The target is the glycine cleavage system H protein (lipoate-binding) of Levilactobacillus.

Target sequence: MIDRLETSADALWLTPQAPGIVRLGFADNGRELVGPVKHLTWQTQTGRVNLGDPFLMVEGTKETIVLRFPLAGRIKQINPDLVAHPEWLDTHNDARDWMVDLDDE

Starting nanobody, numbered sequentially rather than by an antibody scheme: QVQLVESGGGLVQAEGSLRLSCLVSGDTSDIVLMGWYRQAPGKQREFVARISWTGNIKYADSVRGRFTISKDNSKKTLYLQMGSLQPEDTAVYYCRLDGREGYWGQGTQVTVSS

Predicted starting complex, target first:
């Protein structure tokens, strides 16, 4: 299991969604690291978070990583379908591989 | 494509100061985070400082109060002002941008002698 902030940063993409709102999703570096995704465990689903707080454990066939917030903010929503559909993280499809919308307060 | 070029590293005496620069070229319109990481010999790369697109700043506990991150948008440059340097700050320092894509610089060596 890998739980390092720089590895988590490489595994995430970040896109603006609205003024002050950033979407976090699963990047190709994350897919390459873990292999086909088997299981997901949310660490933090609501509330205010700080840089480095964990939010999602991604278990793949090759490796397990802990994803950590790359910035502070308030969780606006999570992708509610990911636990039931861990294989969505194997796709390069922004509608499916997004994880968290964060309000950058 | 985005390119990052760090500069300003070198050899400095303990308690000294250095200012690192990261010159950014290319399209940065989708960049959300700008920051610095460092890697000391035999250690994992660690977070140092970050500034967000809204201006929010965070430091690692080990550098808070001694280092200052800033940016100059007109010069497309990210800075790290390092003061009260100690031998433990010896490392290769990397600039990093995060957005739709992530980018690393090649690093600049900082060596602090006692």
């Amino acid at each position: 299991m890998i739980d390092r902030l720089e590895t988590s940063a490489d595994a995430l993409w970040l896109t603006p969604q609205a003024p002050g709102i950033v979407r976090l999703g699963f990047a190709d570096n994350g897919r390459e690291l873990v292999g086909p995704v088997k299981h997901l465990t949310w660490q933090t689903q609501t509330g205010r978070v700080n840089l480095g707080d964990p939010f999602l454990m991604v278990e793949g066939t090759k490796e397990t990583i802990v994803l950590r917030f790359p910035l502070a903010g308030r969780i606006k929503q999570i992708n509610p379908d990911l636990v039931a559909h861990p294989e969505w993280l194997d796709t390069h499809n922004d509608a499916r591989d997004w994880m968290v919308d964060l309000d950058d307060e | 494509q985005v390119q990052l070029v760090e500069s300003g590293g070198g050899l400095v005496q303990a308690e000294g100061s250095l200012r690192l620069s990261c010159l950014v070229s290319g399209d940065t319109s989708d960049i959300v985070l700008m920051g610095w990481y460092r890697q000391a010999p035999g250690k994992q790369r660690e977070f140092v400082a970050r500034i967000s697109w809204t201006g929010n700043i965070k430091y690692a506990d080990s550098v808070r109060g001694r280092f200052t991150i800033s940016k100059d948008n007109s010069k497309k440059t990210l800075y790290l002002q390092m003061g009260s340097l100690q031998p433990e700050d010896t490392a290769v320092y990397y600039c990093r941008l995060d957005g739709r894509e992530g980018y690393w610089g090649q690093g600049t060596q900082v060596t602090v002698s006692s």

Every structure and outcome described here is computed by a predictive model, and no binding has been measured.

The first mutant carries G99H in the binder's CDR3 and is predicted to be strongly deleterious. In the starting design, G99 forms a backbone-to-backbone hydrogen bond with target L14. With histidine there, the model cannot place the binder with confidence. Such close approach of the main chains probably leaves little room for a side chain, and glycine stays.

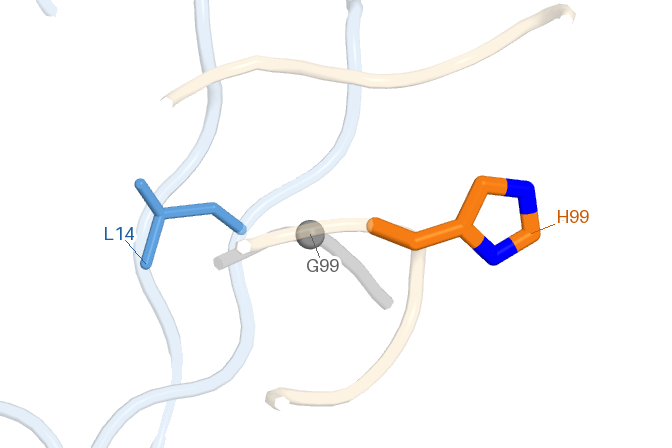
G99H beside target L14, with the old residue in gray, the new one in orange and the target's residues in blue. These views use one predicted model apiece and draw its polar contacts as dashes; a bond that most other predictions lack is treated as absent in the text.

W53S, in CDR2, gives a poorer predicted binder than the starting design. The tryptophan rests against target P16 and V22 and hydrogen-bonds to target D104, whereas the small serine keeps no lasting contact. Binder V32 also loses touch with target P16, which suggests that the large ring helps to seat the neighboring loop.

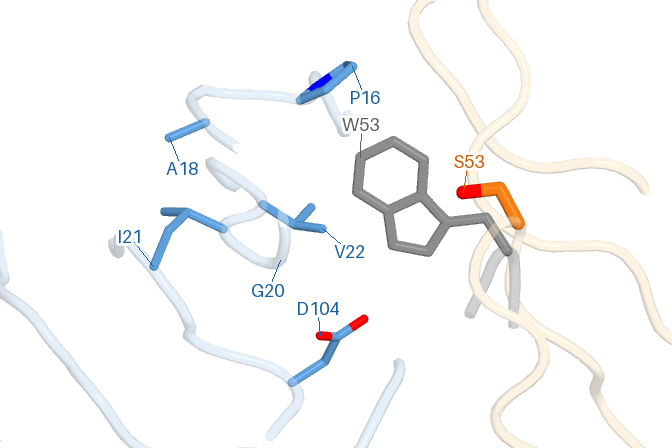
W53S among target P16, A18, G20, I21, V22 and D104.

R50F, also in CDR2, comes out ahead in the prediction. Arginine lies against target L51 and L71 and donates a hydrogen bond to the backbone of target P70. Phenylalanine gives up that bond but still meets both leucines. Elsewhere, binder L33 parts from target L71, and binder S52 loses its hydrogen bond to target D104. A nonpolar ring apparently suits this greasy patch well enough to outweigh the losses, and the mutant becomes the working design.

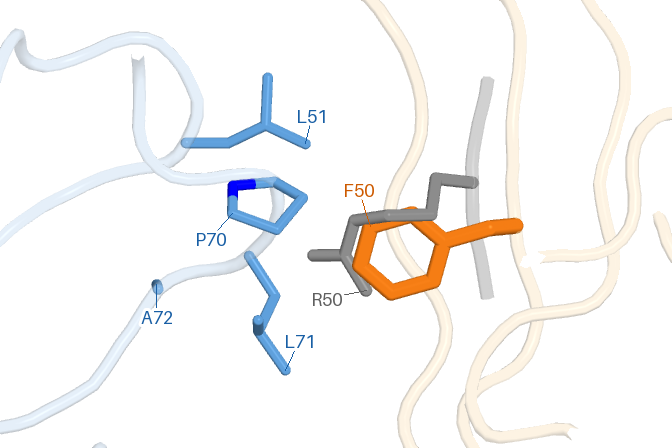
R50F with target L51, P70, L71 and A72.

W53S, now made alongside F50, leaves the nanobody far less likely to bind, by the model. In this background the tryptophan covers target P16, G20 and V22, and serine again finds no steady partner. Since W53 has no hydrogen bond to lose here, its broad packing surface seems to be what matters. The working design keeps it.

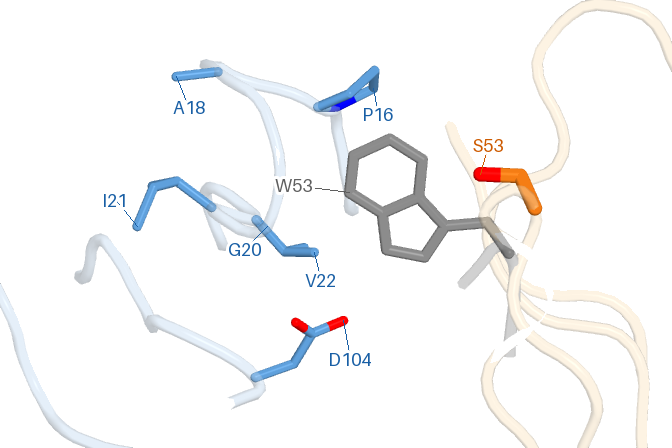
W53S in the F50 background, with target P16, A18, G20, I21, V22 and D104.

The CDR3 replacement D98E is predicted to be beneficial. Aspartate only grazes target A9 and L14, and glutamate, longer by a methylene group, only grazes A9, so the local contacts do not explain the gain. Farther away, binder L33 regains target L71, and binder R45 and F47 form backbone hydrogen bonds with target R4 and E6 respectively, while binder W104 loses its bond to target D10. The binder may be settling a little differently as a whole. E98 joins F50 in the working design.

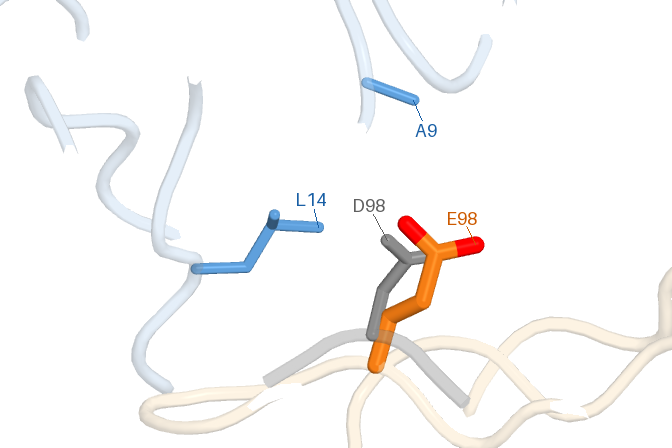
D98E near target A9 and L14.

With T54K in CDR2, the mutant falls far behind in the prediction. Threonine both touches and hydrogen-bonds to target D104; the lysine mutant has no reliably modelled binding position. Although a positive charge might be expected to suit an aspartate, the site appears to prefer a short hydrogen-bonding group to a long, flexible one.

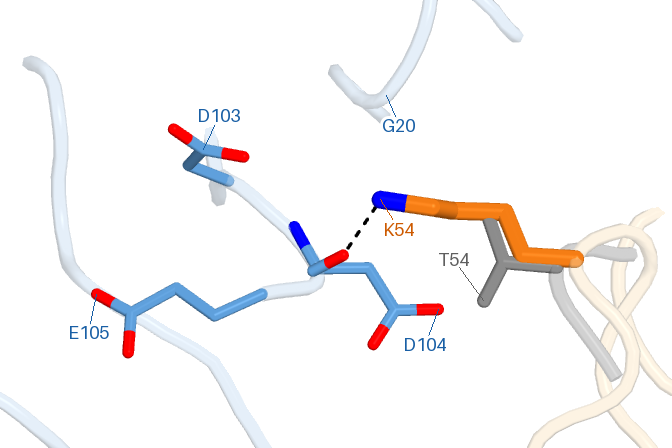
T54K with target G20, D103, D104 and E105.

G99I makes a much poorer predicted binder than the working design. Glycine's main-chain bond to target L14 gives way to a complex whose arrangement is uncertain. Isoleucine branches right beside the backbone and, like histidine, may crowd the pairing or restrict the shape of the loop.

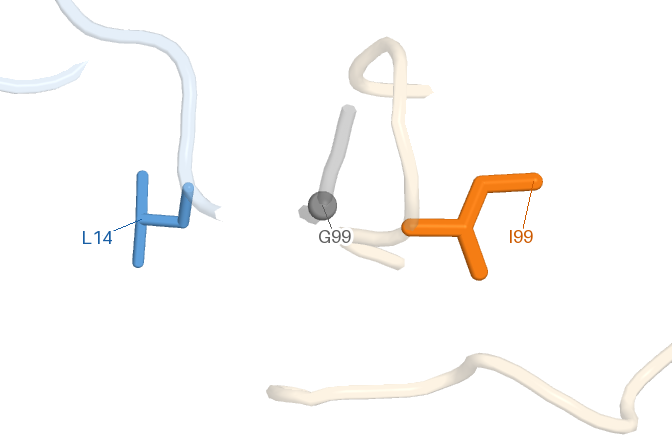
G99I overlaid on the earlier design's pose, beside target L14.

F50R, which restores the original arginine while keeping E98, is strongly deleterious in the prediction. Arginine recovers the hydrogen bond to the backbone of target P70 and still meets target L51, but it lacks phenylalanine's contact with target L71. Packing is also lost between binder F47 and target E6, and between binder W53 and target I21. Here too, the polar bond seems a poor trade for nonpolar coverage.

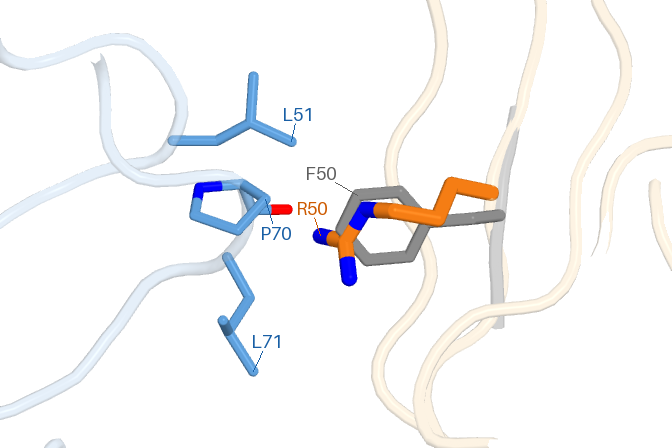
F50R with target L51, P70 and L71.

At the same position, F50L comes out behind the working design in the prediction. Leucine reaches target L51 but not L71. In the binder's framework, Q44 loses its hydrogen bond to target R4, and F47 loses its hold on target E6, which R45 now touches. Hydrophobic character alone is apparently not enough; the reach and flat face of the ring probably count as well. F50 stays.

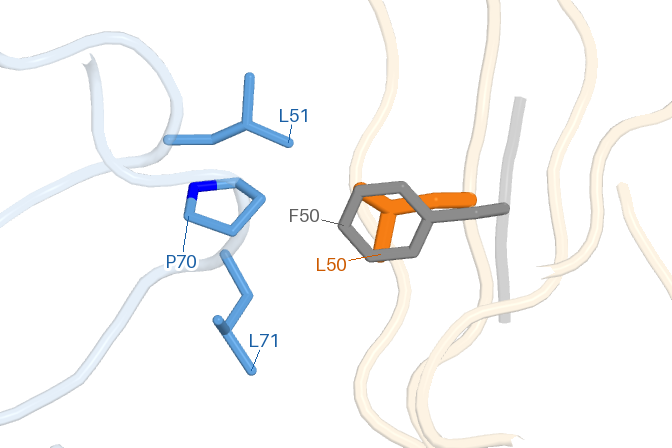
F50L with target L51, P70 and L71.

The CDR1 mutant V32L is much less likely to bind, by the model. Valine sits among target L14, P16 and V22, and leucine adds target T15 to these. Binder W53 gains packing against target L71 and D104, as does binder R45 against target E6. However, the backbone hydrogen bonds of binder R45 and F47 to target R4 and E6 disappear, along with the packing of F47 on E6. The extra bulk may shift the binder at the framework's expense, so added contacts need not mean a better fit.

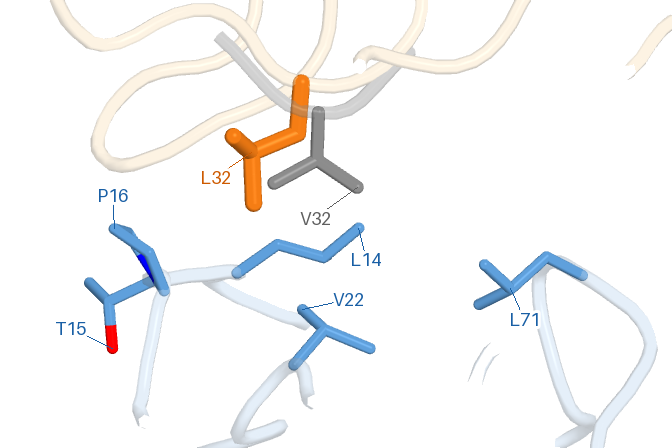
V32L among target L14, T15, P16, V22 and L71.

G99W is predicted to be highly deleterious. It puts the largest side chain where glycine pairs with the backbone of target L14, and no trustworthy complex emerges. Crowding is again a plausible cause, although an uncertain structure cannot identify a particular clash.

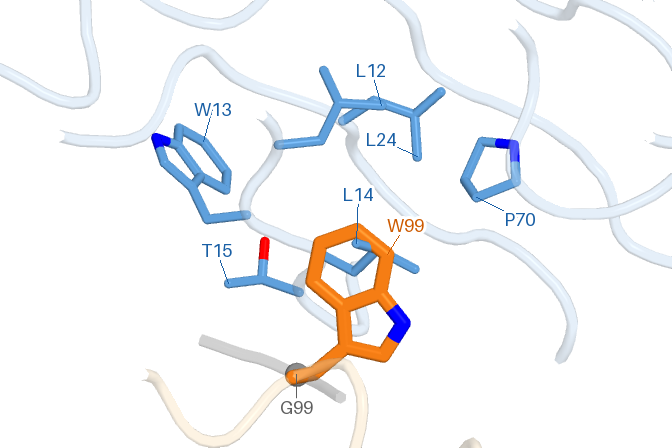
G99W overlaid on the earlier design's pose, with target L12, W13, L14, T15, L24 and P70.

W53I yields a far poorer predicted binder. In the working design, tryptophan spreads across target P16, G20, I21 and V22 and hydrogen-bonds to target D104. With isoleucine, the model is unsure where the binder sits. Taken with the serine mutants, this suggests that neither a small polar group nor a compact hydrophobic one can stand in for the indole.

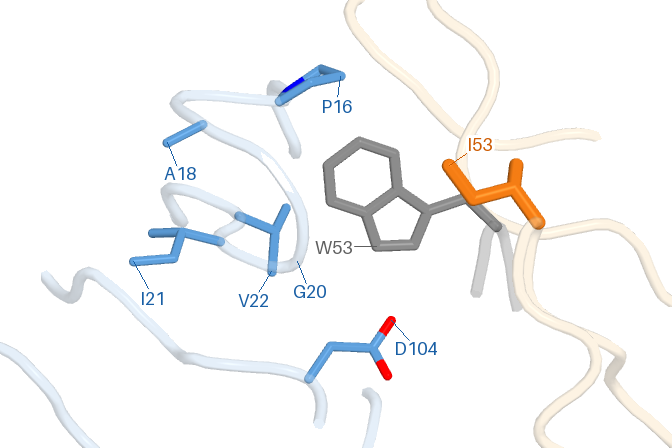
W53I overlaid on the earlier design's pose, with target P16, A18, G20, I21, V22 and D104.

The prediction puts G99M far behind the working design. Methionine is unbranched and flexible, yet it too leaves the binder without a dependable placement, where glycine supports the backbone bond to target L14. Side chains of very different shapes fare alike here, which points to a need for glycine's small size or its backbone freedom.

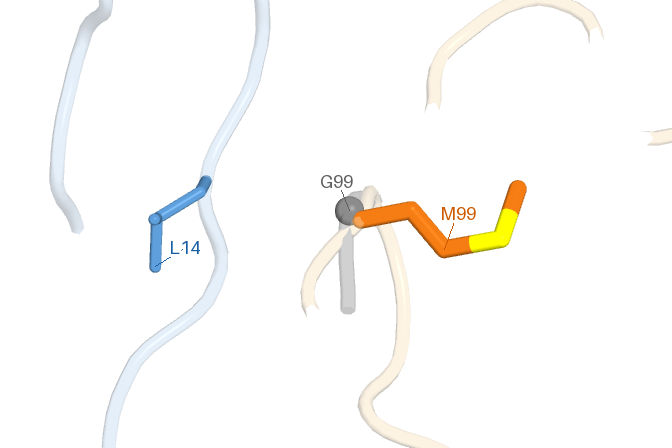
G99M beside target L14.

S52G, in CDR2, makes binding much less likely, by the model. Serine only brushes target D104, yet without it no well-defined complex is predicted. So slight a contact does not account for the effect. Serine may help to shape the loop that carries binder W53 and T54, and glycine may loosen it.

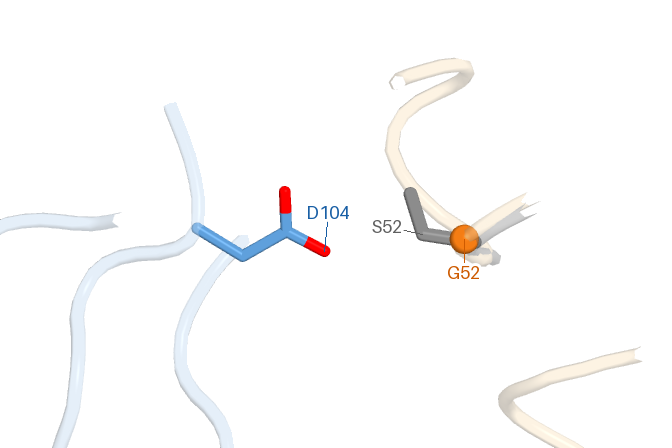
S52G overlaid on the earlier design's pose, near target D104.

K58D reverses a charge in CDR2 and gives a better predicted binder. Lysine and aspartate both lie against target L51, and no contact changes elsewhere. The contacts therefore offer no explanation, though a longer-range electrostatic effect or one within the binder is possible. D58 is carried forward with F50 and E98.

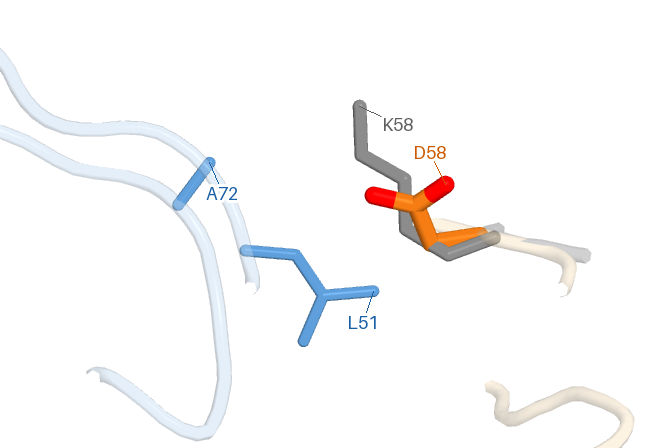
K58D with target L51 and A72.

R100K, in CDR3, is predicted to be about neutral. Lysine preserves arginine's backbone hydrogen bond with target L14, its packing against target T15 and its salt bridge to target D94, and it additionally touches target W13. Either long, positive side chain seems able to fill the role. The working design retains R100.

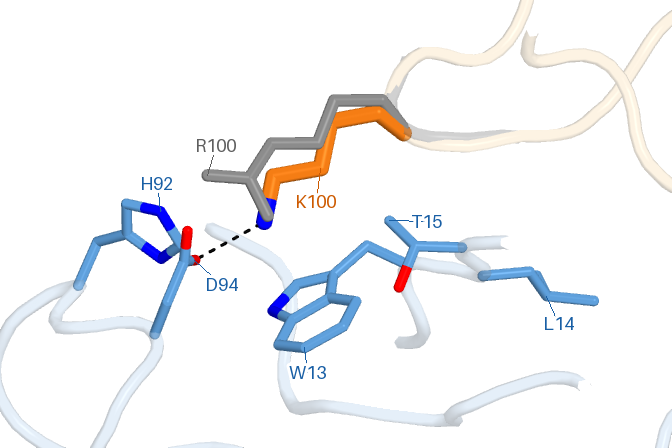
R100K with target W13, L14, T15, H92 and D94.

D58R comes out behind in the prediction. Arginine touches target L51 just as aspartate does, so the contacts again leave the difference unexplained. Both basic residues tried here fare worse than aspartate, which is consistent with a preference for negative charge or for a shorter side chain.

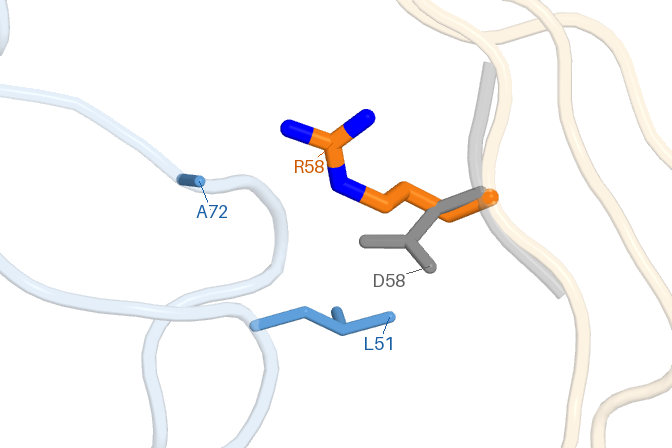
D58R with target L51 and A72.

The replacement V32F is predicted to be strongly deleterious. Phenylalanine keeps target L14 and V22 but exchanges target P16 for L71, which binder L33 no longer touches. As with V32L, the backbone hydrogen bonds of binder R45 and F47 to target R4 and E6 are lost. The shared pattern suggests that overfilling this site disturbs the framework's side of the interface.

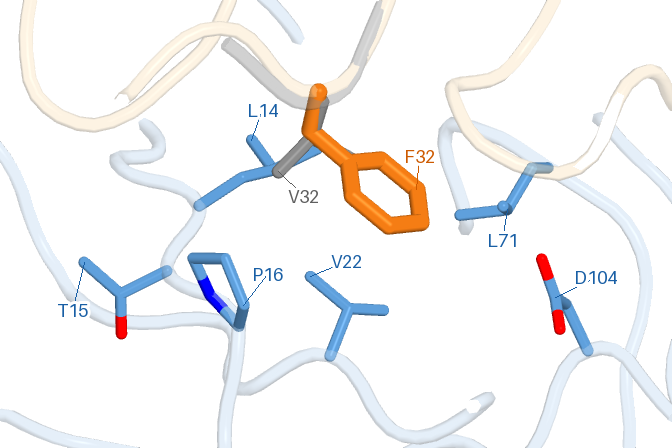
V32F among target L14, T15, P16, V22, L71 and D104.

The best design overall combines R50F, D98E and K58D, and it is a far better predicted binder than the starting nanobody, with a confidently modelled interface.

Final sequence: QVQLVESGGGLVQAEGSLRLSCLVSGDTSDIVLMGWYRQAPGKQREFVAFISWTGNIDYADSVRGRFTISKDNSKKTLYLQMGSLQPEDTAVYYCRLEGREGYWGQGTQVTVSS

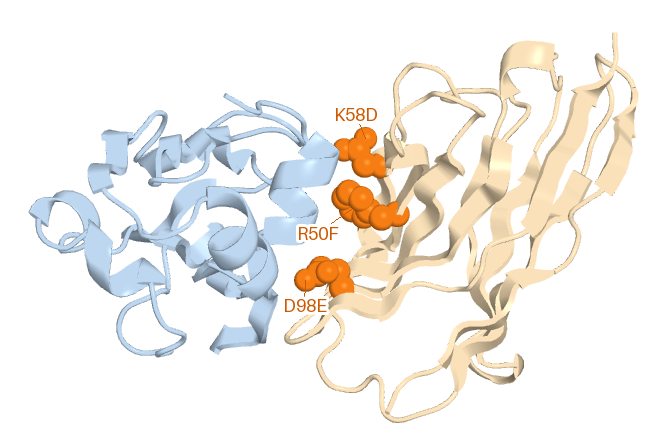
The final complex, with the target in pale blue, the binder in pale orange and the side chains that differ from the start as orange spheres.

Against this target, the predictions favor nonpolar side chains of closely matched size. Binder position 50 does best with phenylalanine over target L51 and L71, and position 53 with tryptophan across the surface around target P16, G20 and I21. Position 32 suits a compact valine among target L14, P16 and V22, while binder L33 covers target L14, P70 and L71.

Polar contacts surround this packing. The model favors glycine at binder position 99, paired with the backbone of target L14, followed by arginine or lysine to meet target D94. In CDR2 it favors keeping S52 and T54, with T54 and N56 hydrogen-bonding to target D104. Binder R96 forms a salt bridge with target D10, and framework residues Y37, Q44, R45 and F47 hold the target's R4 to E6 stretch, although no mutant tests these directly. Glutamate at binder position 98 and aspartate at 58 are preferred for reasons their own contacts do not reveal.

The changes to avoid in the binder, by the same predictions, are adding a side chain at 99, enlarging 32, shrinking 53, trading the ring at 50 for arginine or leucine, putting glycine at 52, and placing a long basic residue at 54 or 58.